Exposed aromatic rings, prolines and acidic side chains lay close together at this site, so a binder had to cover greasy surface while accommodating charged groups and bare loop backbone. The target was a DUF2750 domain-containing protein from Pirellulaceae, and the binder was a 65-residue minibinder. All structures were modelled, and every verdict on binding was a prediction from them, not a measurement.

Target sequence: MFSSKRFNAVDLSGDERLQYFIRTVRENKELWGLYADGWAESTDEQRRKGFIVFPDQPHAELCATDKWNRYSPKLIKLSSFLDRFLDKLAKQKYTIAVFPTPFDGPVQVEPDALRQELA

Starting binder: LDVKALAIKRLKKEKYGDYNIEIQYQKSRVEKDGYLYVAAEFVVTPLSDPSKAEPKYSTLMFKLN

Modelled complex:
Amino acid sequence: MFSSKRFNAVDLSGDERLQYFIRTVRENKELWGLYADGWAESTDEQRRKGFIVFPDQPHAELCATDKWNRYSPKLIKLSSFLDRFLDKLAKQKYTIAVFPTPFDGPVQVEPDALRQELA
Amino acid sequence: LDVKALAIKRLKKEKYGDYNIEIQYQKSRVEKDGYLYVAAEFVVTPLSDPSKAEPKYSTLMFKLN
């Protein structure tokens, strides 16, 4: 089944992008980060670190510019995310920075809350 | 201001000079730093091998002043 995926999701609100991410990751059993010599992170207004995630490669690739121009999209299996990443990130007091676009910042979600949505 | 033409020219100059480029979708906005940001989905087709078209995704920045 080969559909032309437009990246129209960048036109969605933050809440809609969060729901898009959850649905897509549950269906595909995979999600994407940006990787170089480590995973790309954000810092929110309260100086809290965020782990940046995307629903698919095209949307991650679209954000690999400016400060992340040396980063490349890298796949994360959903099982690895649930079993390894979320626990480590929670212990480090990170949020999950879900689905930023070139035009809008990510939605910040607590690791435990995101686990409940994806498990 | 022809945003599609700007994007194609930049893409040819920086990386895809030996390709045909077709913009499939773009969204642009002038940000507070004064730059025009253009997020684009495009297909690049090598002039040397038209059977090897590939989708690409990039965000480009253009200084407006």

The binder presented three strands. On the first, Tyr25 and Lys27 engaged target Asp11, while Lys27 and Arg29 lay against target Phe103. The second contributed Ala39 and Glu41, and the third Tyr57 and Thr59. Each variant was made from, and compared with, the best design so far, called the parent.

The first variant combined Glu41Trp and Thr59Met. Glu41 had rested against target Phe7, while Thr59 had hydrogen-bonded to the backbone of target Leu62 and touched Pro102. In this variant, predicted binding was weaker than in the parent. No reliable pose emerged. Methionine lacks threonine's hydroxyl and tryptophan is bulky, so either swap could have been responsible.

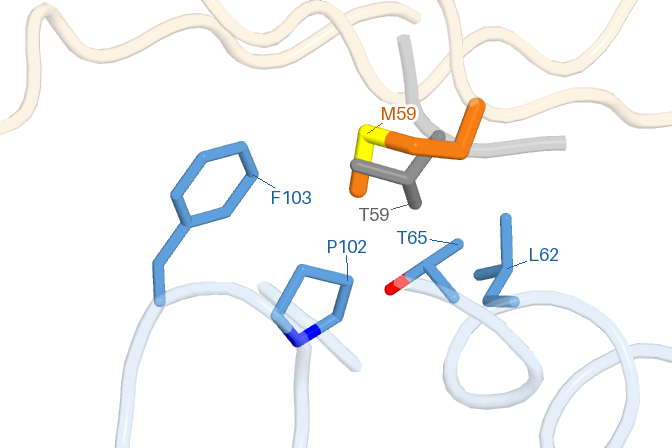
Thr59Met, with the old side chain in gray, the new one in orange, and target Leu62, Thr65, Pro102 and Phe103 in blue. Throughout, dashed lines are the polar contacts of just the one model drawn; some don't hold up in repeat predictions, and the text doesn't count them.

Tyr25Asp replaced a ring that lay against target Arg6 and Phe7 and hydrogen-bonded to Asp11. The swap was predicted to make a looser binder. Its contacts were uncertain, but it probably sacrificed aromatic packing while bringing a negative charge near target Asp11.

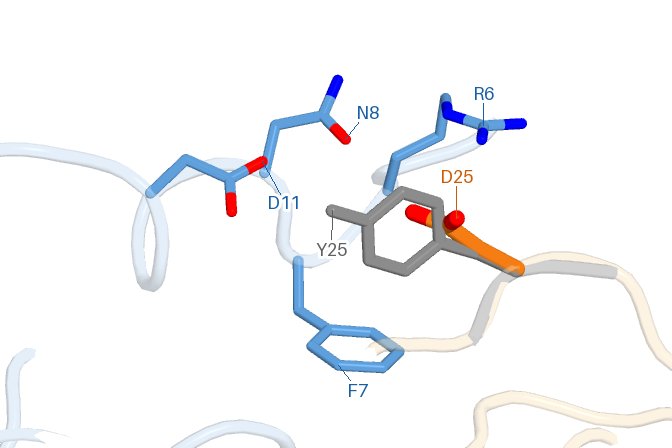
Tyr25Asp, overlaid on the parent's pose beside target Arg6, Phe7 and Asp11.

Gln24His and Tyr57His were evaluated together. Gln24 had grazed target Arg6, whereas Tyr57 had covered target Phe7, Pro58, Glu61 and Leu62. This variant was computed to bind more weakly than the parent, and it could not be placed with confidence. Shrinking the well-packed ring at 57 seemed the likelier cause, though neither swap was isolated.

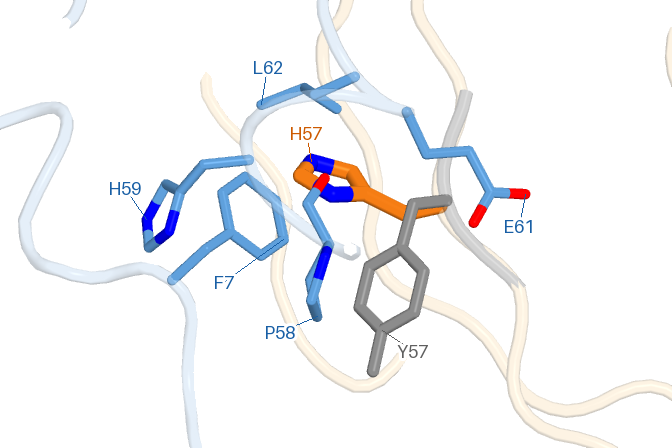
Tyr57His, overlaid on the parent's pose near target Phe7, Pro58, Glu61 and Leu62.

Tyr57Arg changed that same ring alone. When introduced, it impaired predicted binding. The geometry was unresolved, but a flexible, charged chain presumably covered target Pro58 and Leu62 less well than a flat ring, even with Glu61 nearby.

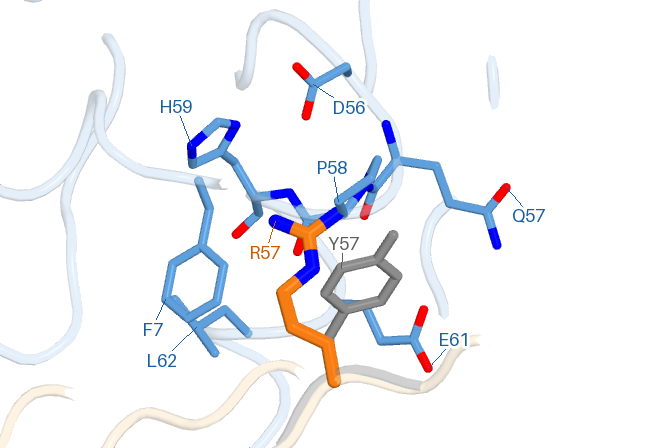
Tyr57Arg, overlaid on the parent's pose among target Phe7, Pro58, Glu61 and Leu62.

Tyr37Phe removed the hydroxyl from a second-strand residue that only brushed target Asp66 and Phe103. With this swap, the modelled complex was weaker. There was no dependable pose, and such faint original contacts explained little, although a polar tip may have suited the nearby aspartate.

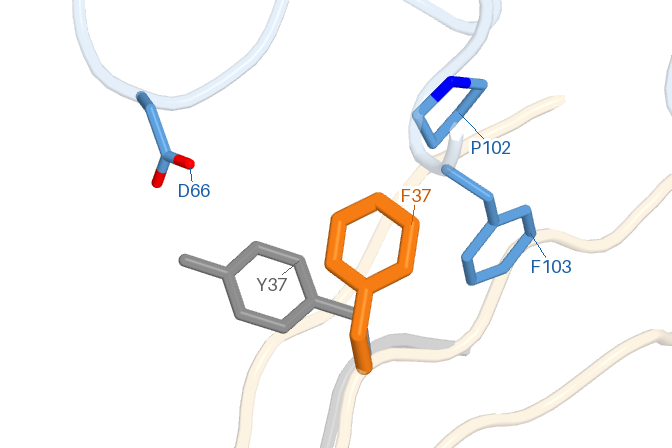
Tyr37Phe, overlaid on the parent's pose by target Asp66, Pro102 and Phe103.

Ala39Arg and Glu41His altered second-strand residues that touched target Phe103 and Phe7, respectively. Carrying both, the binder was impaired in predicted binding. Its placement was unclear. Arginine may have crowded a space that fitted a methyl group, but the histidine could also have contributed.

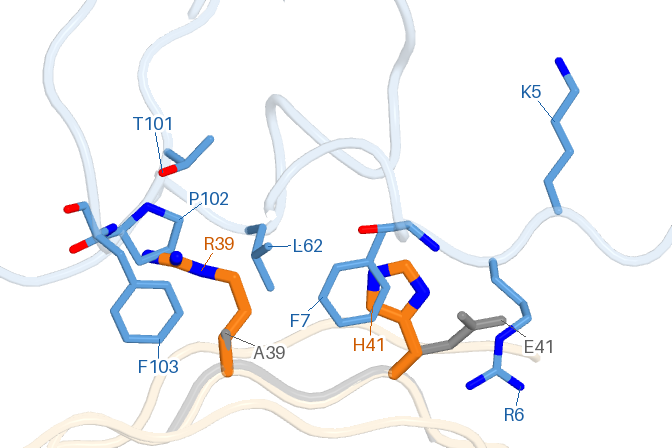
Ala39Arg and Glu41His, overlaid on the parent's pose with target Phe7, Leu62, Pro102 and Phe103.

Thr59Ala trimmed the residue that bonded to the backbone of target Leu62 and leaned on Pro102. In this variant, the computed association was weaker than in the parent. No trustworthy contacts could be read, but losing threonine's hydroxyl and methyl plausibly cost both hydrogen bonding and packing.

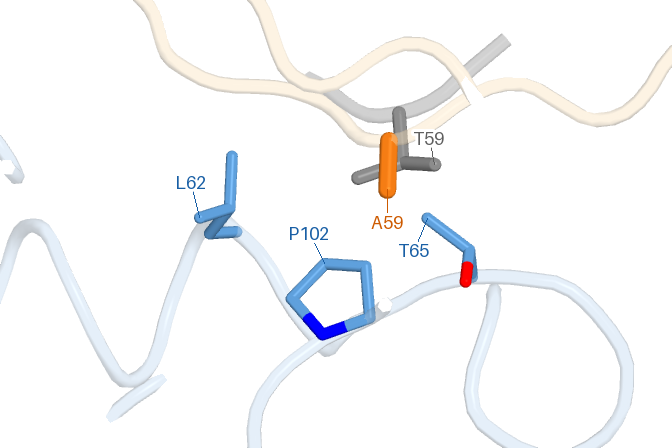
Thr59Ala beside target Leu62, Thr65 and Pro102.

Glu41Met exchanged the acidic side chain lying against target Phe7. It was predicted to make a tighter binder than the parent. Met41 touched target Phe2 as well as Phe7, while binder Tyr25 gained contact with target Ser4, and binder Tyr57 with target Phe2. A pliable, nonpolar chain probably suited the phenyl rings better than a carboxylate did. This variant became the parent.

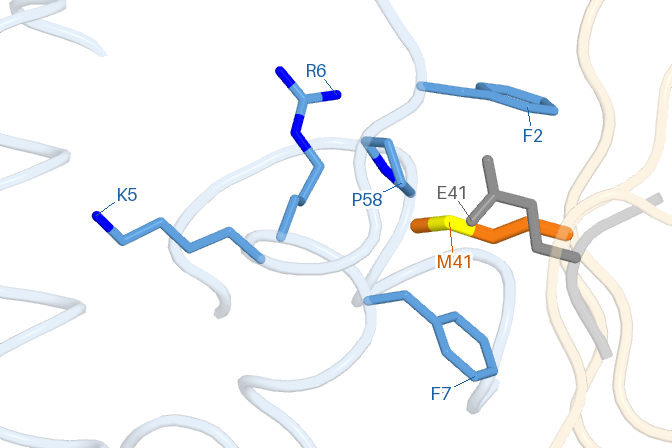
Glu41Met with target Phe2, Phe7 and Pro58.

Arg29Lys and Lys56Arg were evaluated next. Arg29 had lain against target Phe103 and hydrogen-bonded to its backbone, while Lys56, on the third strand, had skimmed target Phe2. This binder was expected to bind more weakly than the parent, and it had no well-defined pose. Both swaps preserved charge, so the loss of arginine's reach and bonding geometry at 29 was a plausible, unproven cause.

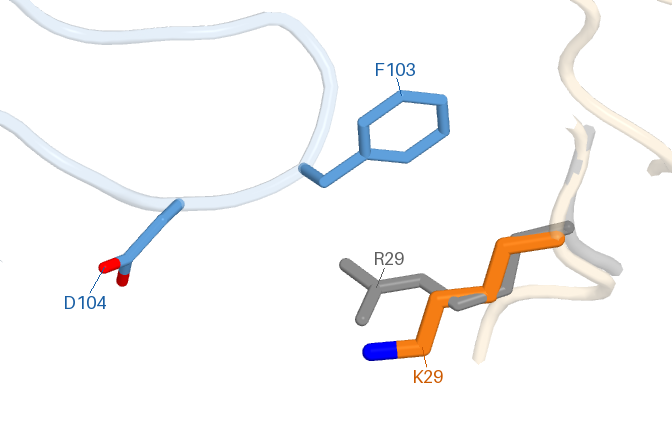
Arg29Lys next to target Phe103 and Asp104.

Gln26Leu was paired with Thr59Met. First-strand Gln26 had hardly reached target Phe7. Thr59 still met target Leu62 and Pro102, and in this parent it also touched target Thr65 and made a backbone hydrogen bond to it. Together, the swaps greatly impaired predicted binding, leaving no credible pose. Suspicion fell on the loss of threonine, as with Thr59Ala, although the leucine's share was unknown.

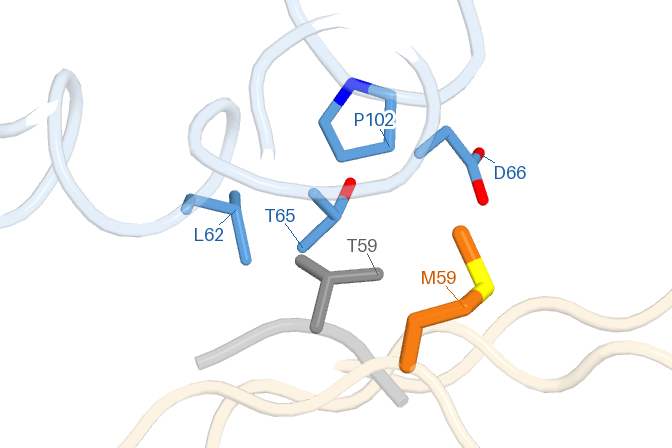
Thr59Met among target Leu62, Thr65, Asp66 and Pro102.

Ala39Thr and Lys56Arg changed the methyl against target Phe103 and the lysine at the fringe of target Phe2. When they were introduced, the modelled complex was far weaker, and its arrangement was uncertain. A branched side chain may have been too large at 39, but neither swap was tried alone.

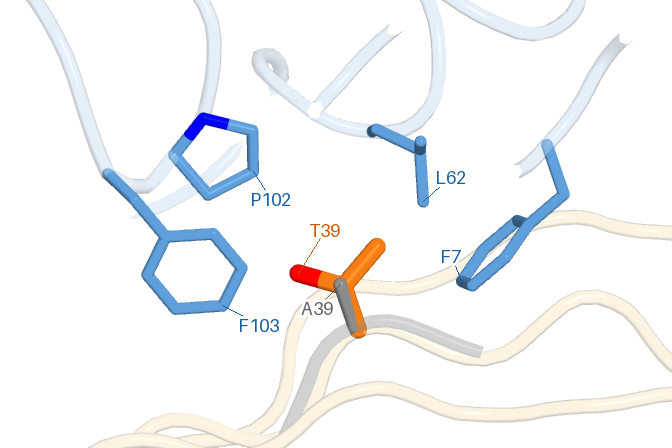
Ala39Thr, overlaid on the parent's pose near target Leu62, Pro102 and Phe103.

Tyr37Lys and Ser58Lys replaced residues in marginal contact with target Phe103 and Leu62, respectively. Carrying both, the binder was improved in predicted binding. Lys37 formed a salt bridge with target Asp66, hydrogen-bonded to the backbone of Pro102, and lay along Pro102 and Phe103, whereas binder Lys58 stayed peripheral. Target Pro102 gained contact with binder Ala39 and lost it with binder Thr59, which also gave up its backbone bond to target Thr65. The contacts pointed to Lys37, with its charged tip and nonpolar stem, without excluding help from Lys58. Both swaps were carried forward.

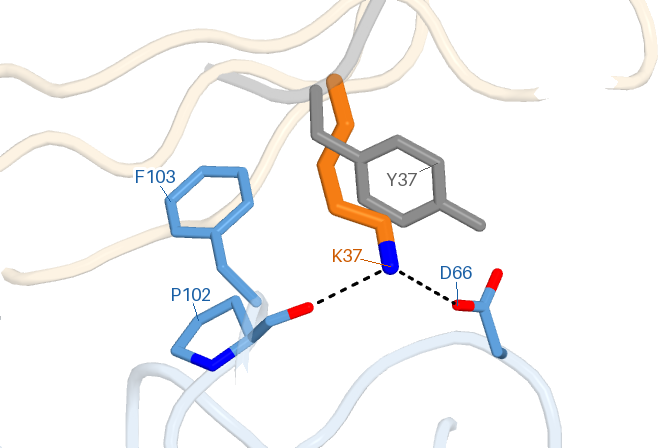
Tyr37Lys with target Asp66, Pro102 and Phe103.

Lys37Leu and Tyr57Phe removed that salt-bridging amine and the hydroxyl of a ring then touching target Phe2, Pro58, Glu61 and Leu62. In this variant, computed binding was far weaker than in the parent. Leu37 merely grazed target Pro102 and Phe103, and binder Ala39 lost target Pro102. Phe57 kept target Pro58 and Leu62 but traded Phe2 and Glu61 for Phe7. The missing polar bonds at 37 probably mattered, perhaps along with the altered ring contacts.

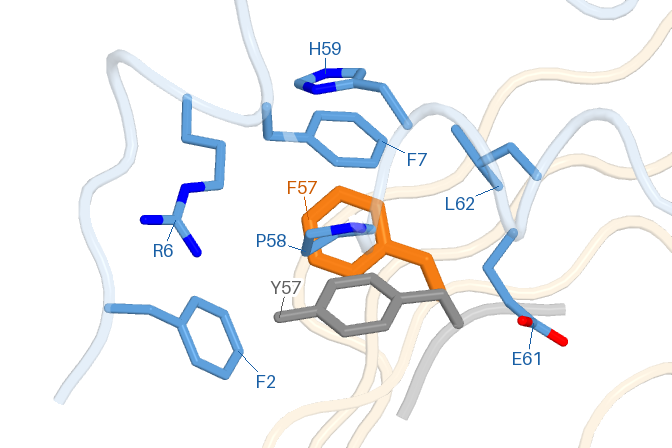
Tyr57Phe amid target Phe2, Phe7, Pro58, Glu61 and Leu62.

Gln24Arg lengthened a first-strand side chain that by then rested on target Phe2. The binder was predicted to be neither appreciably tighter nor looser. Arg24 found no lasting partner, while binder Tyr25 gained packing against target Asp11, possibly offsetting the loss. The parent was retained.

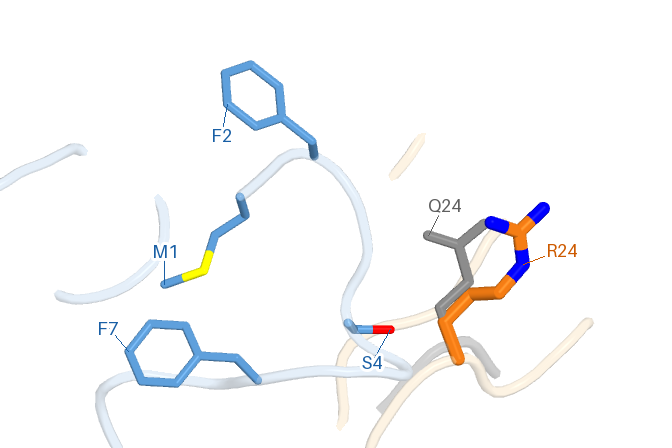
Gln24Arg near target Met1, Phe2, Ser4 and Phe7.

Gln24Lys and Met61Lys were evaluated as a pair. Gln24 had touched target Phe2, and third-strand Met61 had made no consistent contact. This variant was predicted to bind far more strongly than the parent. Lys24 stayed against target Phe2, Lys61 formed a salt bridge with target Asp66, and binder Thr59 regained target Pro102. The new charge pair seemed the likeliest explanation, though the swaps were not separated. Both entered the parent.

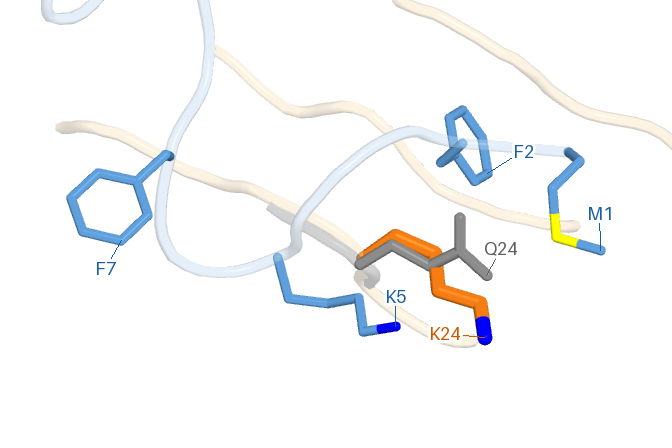
Gln24Lys near target Met1, Phe2, Lys5 and Phe7.

Glu31Phe replaced a first-strand acid at the edge of target Phe103. Once introduced, it impaired modelled binding. Phe31 settled against target Phe103 and binder Arg29 gained a salt bridge with target Asp104, but binder Ala39 lost target Pro102. These contacts did not clearly explain the result, although the added ring may have disturbed the fit around that loop. The swap was dropped.

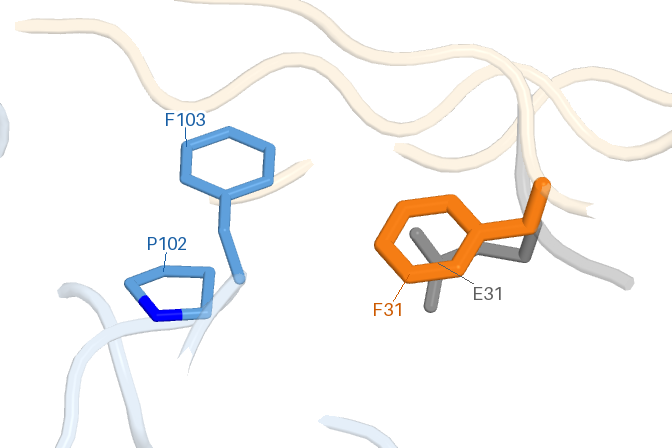
Glu31Phe beside target Pro102 and Phe103.

The best design of the series carried Gln24Lys, Tyr37Lys, Glu41Met, Ser58Lys and Met61Lys. It ranked far above the start in predicted binding, and its interface was modelled with confidence.

Final binder: LDVKALAIKRLKKEKYGDYNIEIKYQKSRVEKDGYLKVAAMFVVTPLSDPSKAEPKYKTLKFKLN

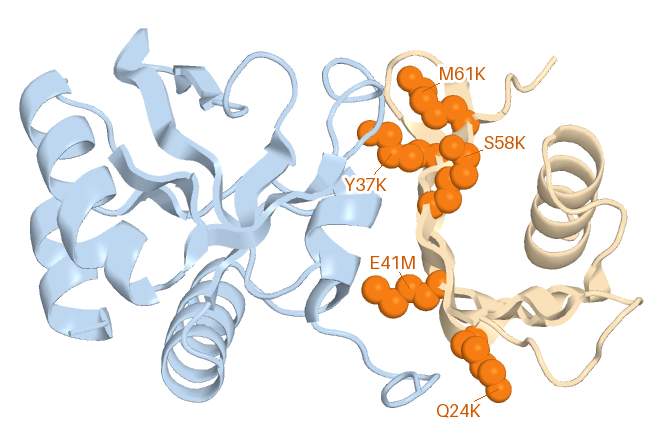
The whole final complex, with the target in pale blue, the binder in pale orange, and side chains that differ from the start as orange spheres.

Against this target, the predictions favored lysines facing the acids: binder Lys37 and Lys61 at target Asp66, each introduced alongside another swap, and the unvaried Lys27 at target Asp11. Around target Pro102 and Phe103, they favored arginine at binder position 29 to reach the backbone and a small alanine at 39, again on evidence from paired swaps. Along the helix bearing target Leu62, they preferred tyrosine at 57, a hydrogen-bonding threonine at 59 and a flexible, nonpolar methionine at 41, which in the final model lay against target His59 and Leu62. Binder Tyr25 supplied packing against target Val10 and Asp11 and a hydrogen bond to the latter, while position 24 appeared more tolerant.

The predictions argued against charged replacements for the tyrosines at 25 and 57, purely nonpolar side chains at 37, the loss of threonine at 59, a phenyl ring at 31 and, less certainly, extra bulk at 39.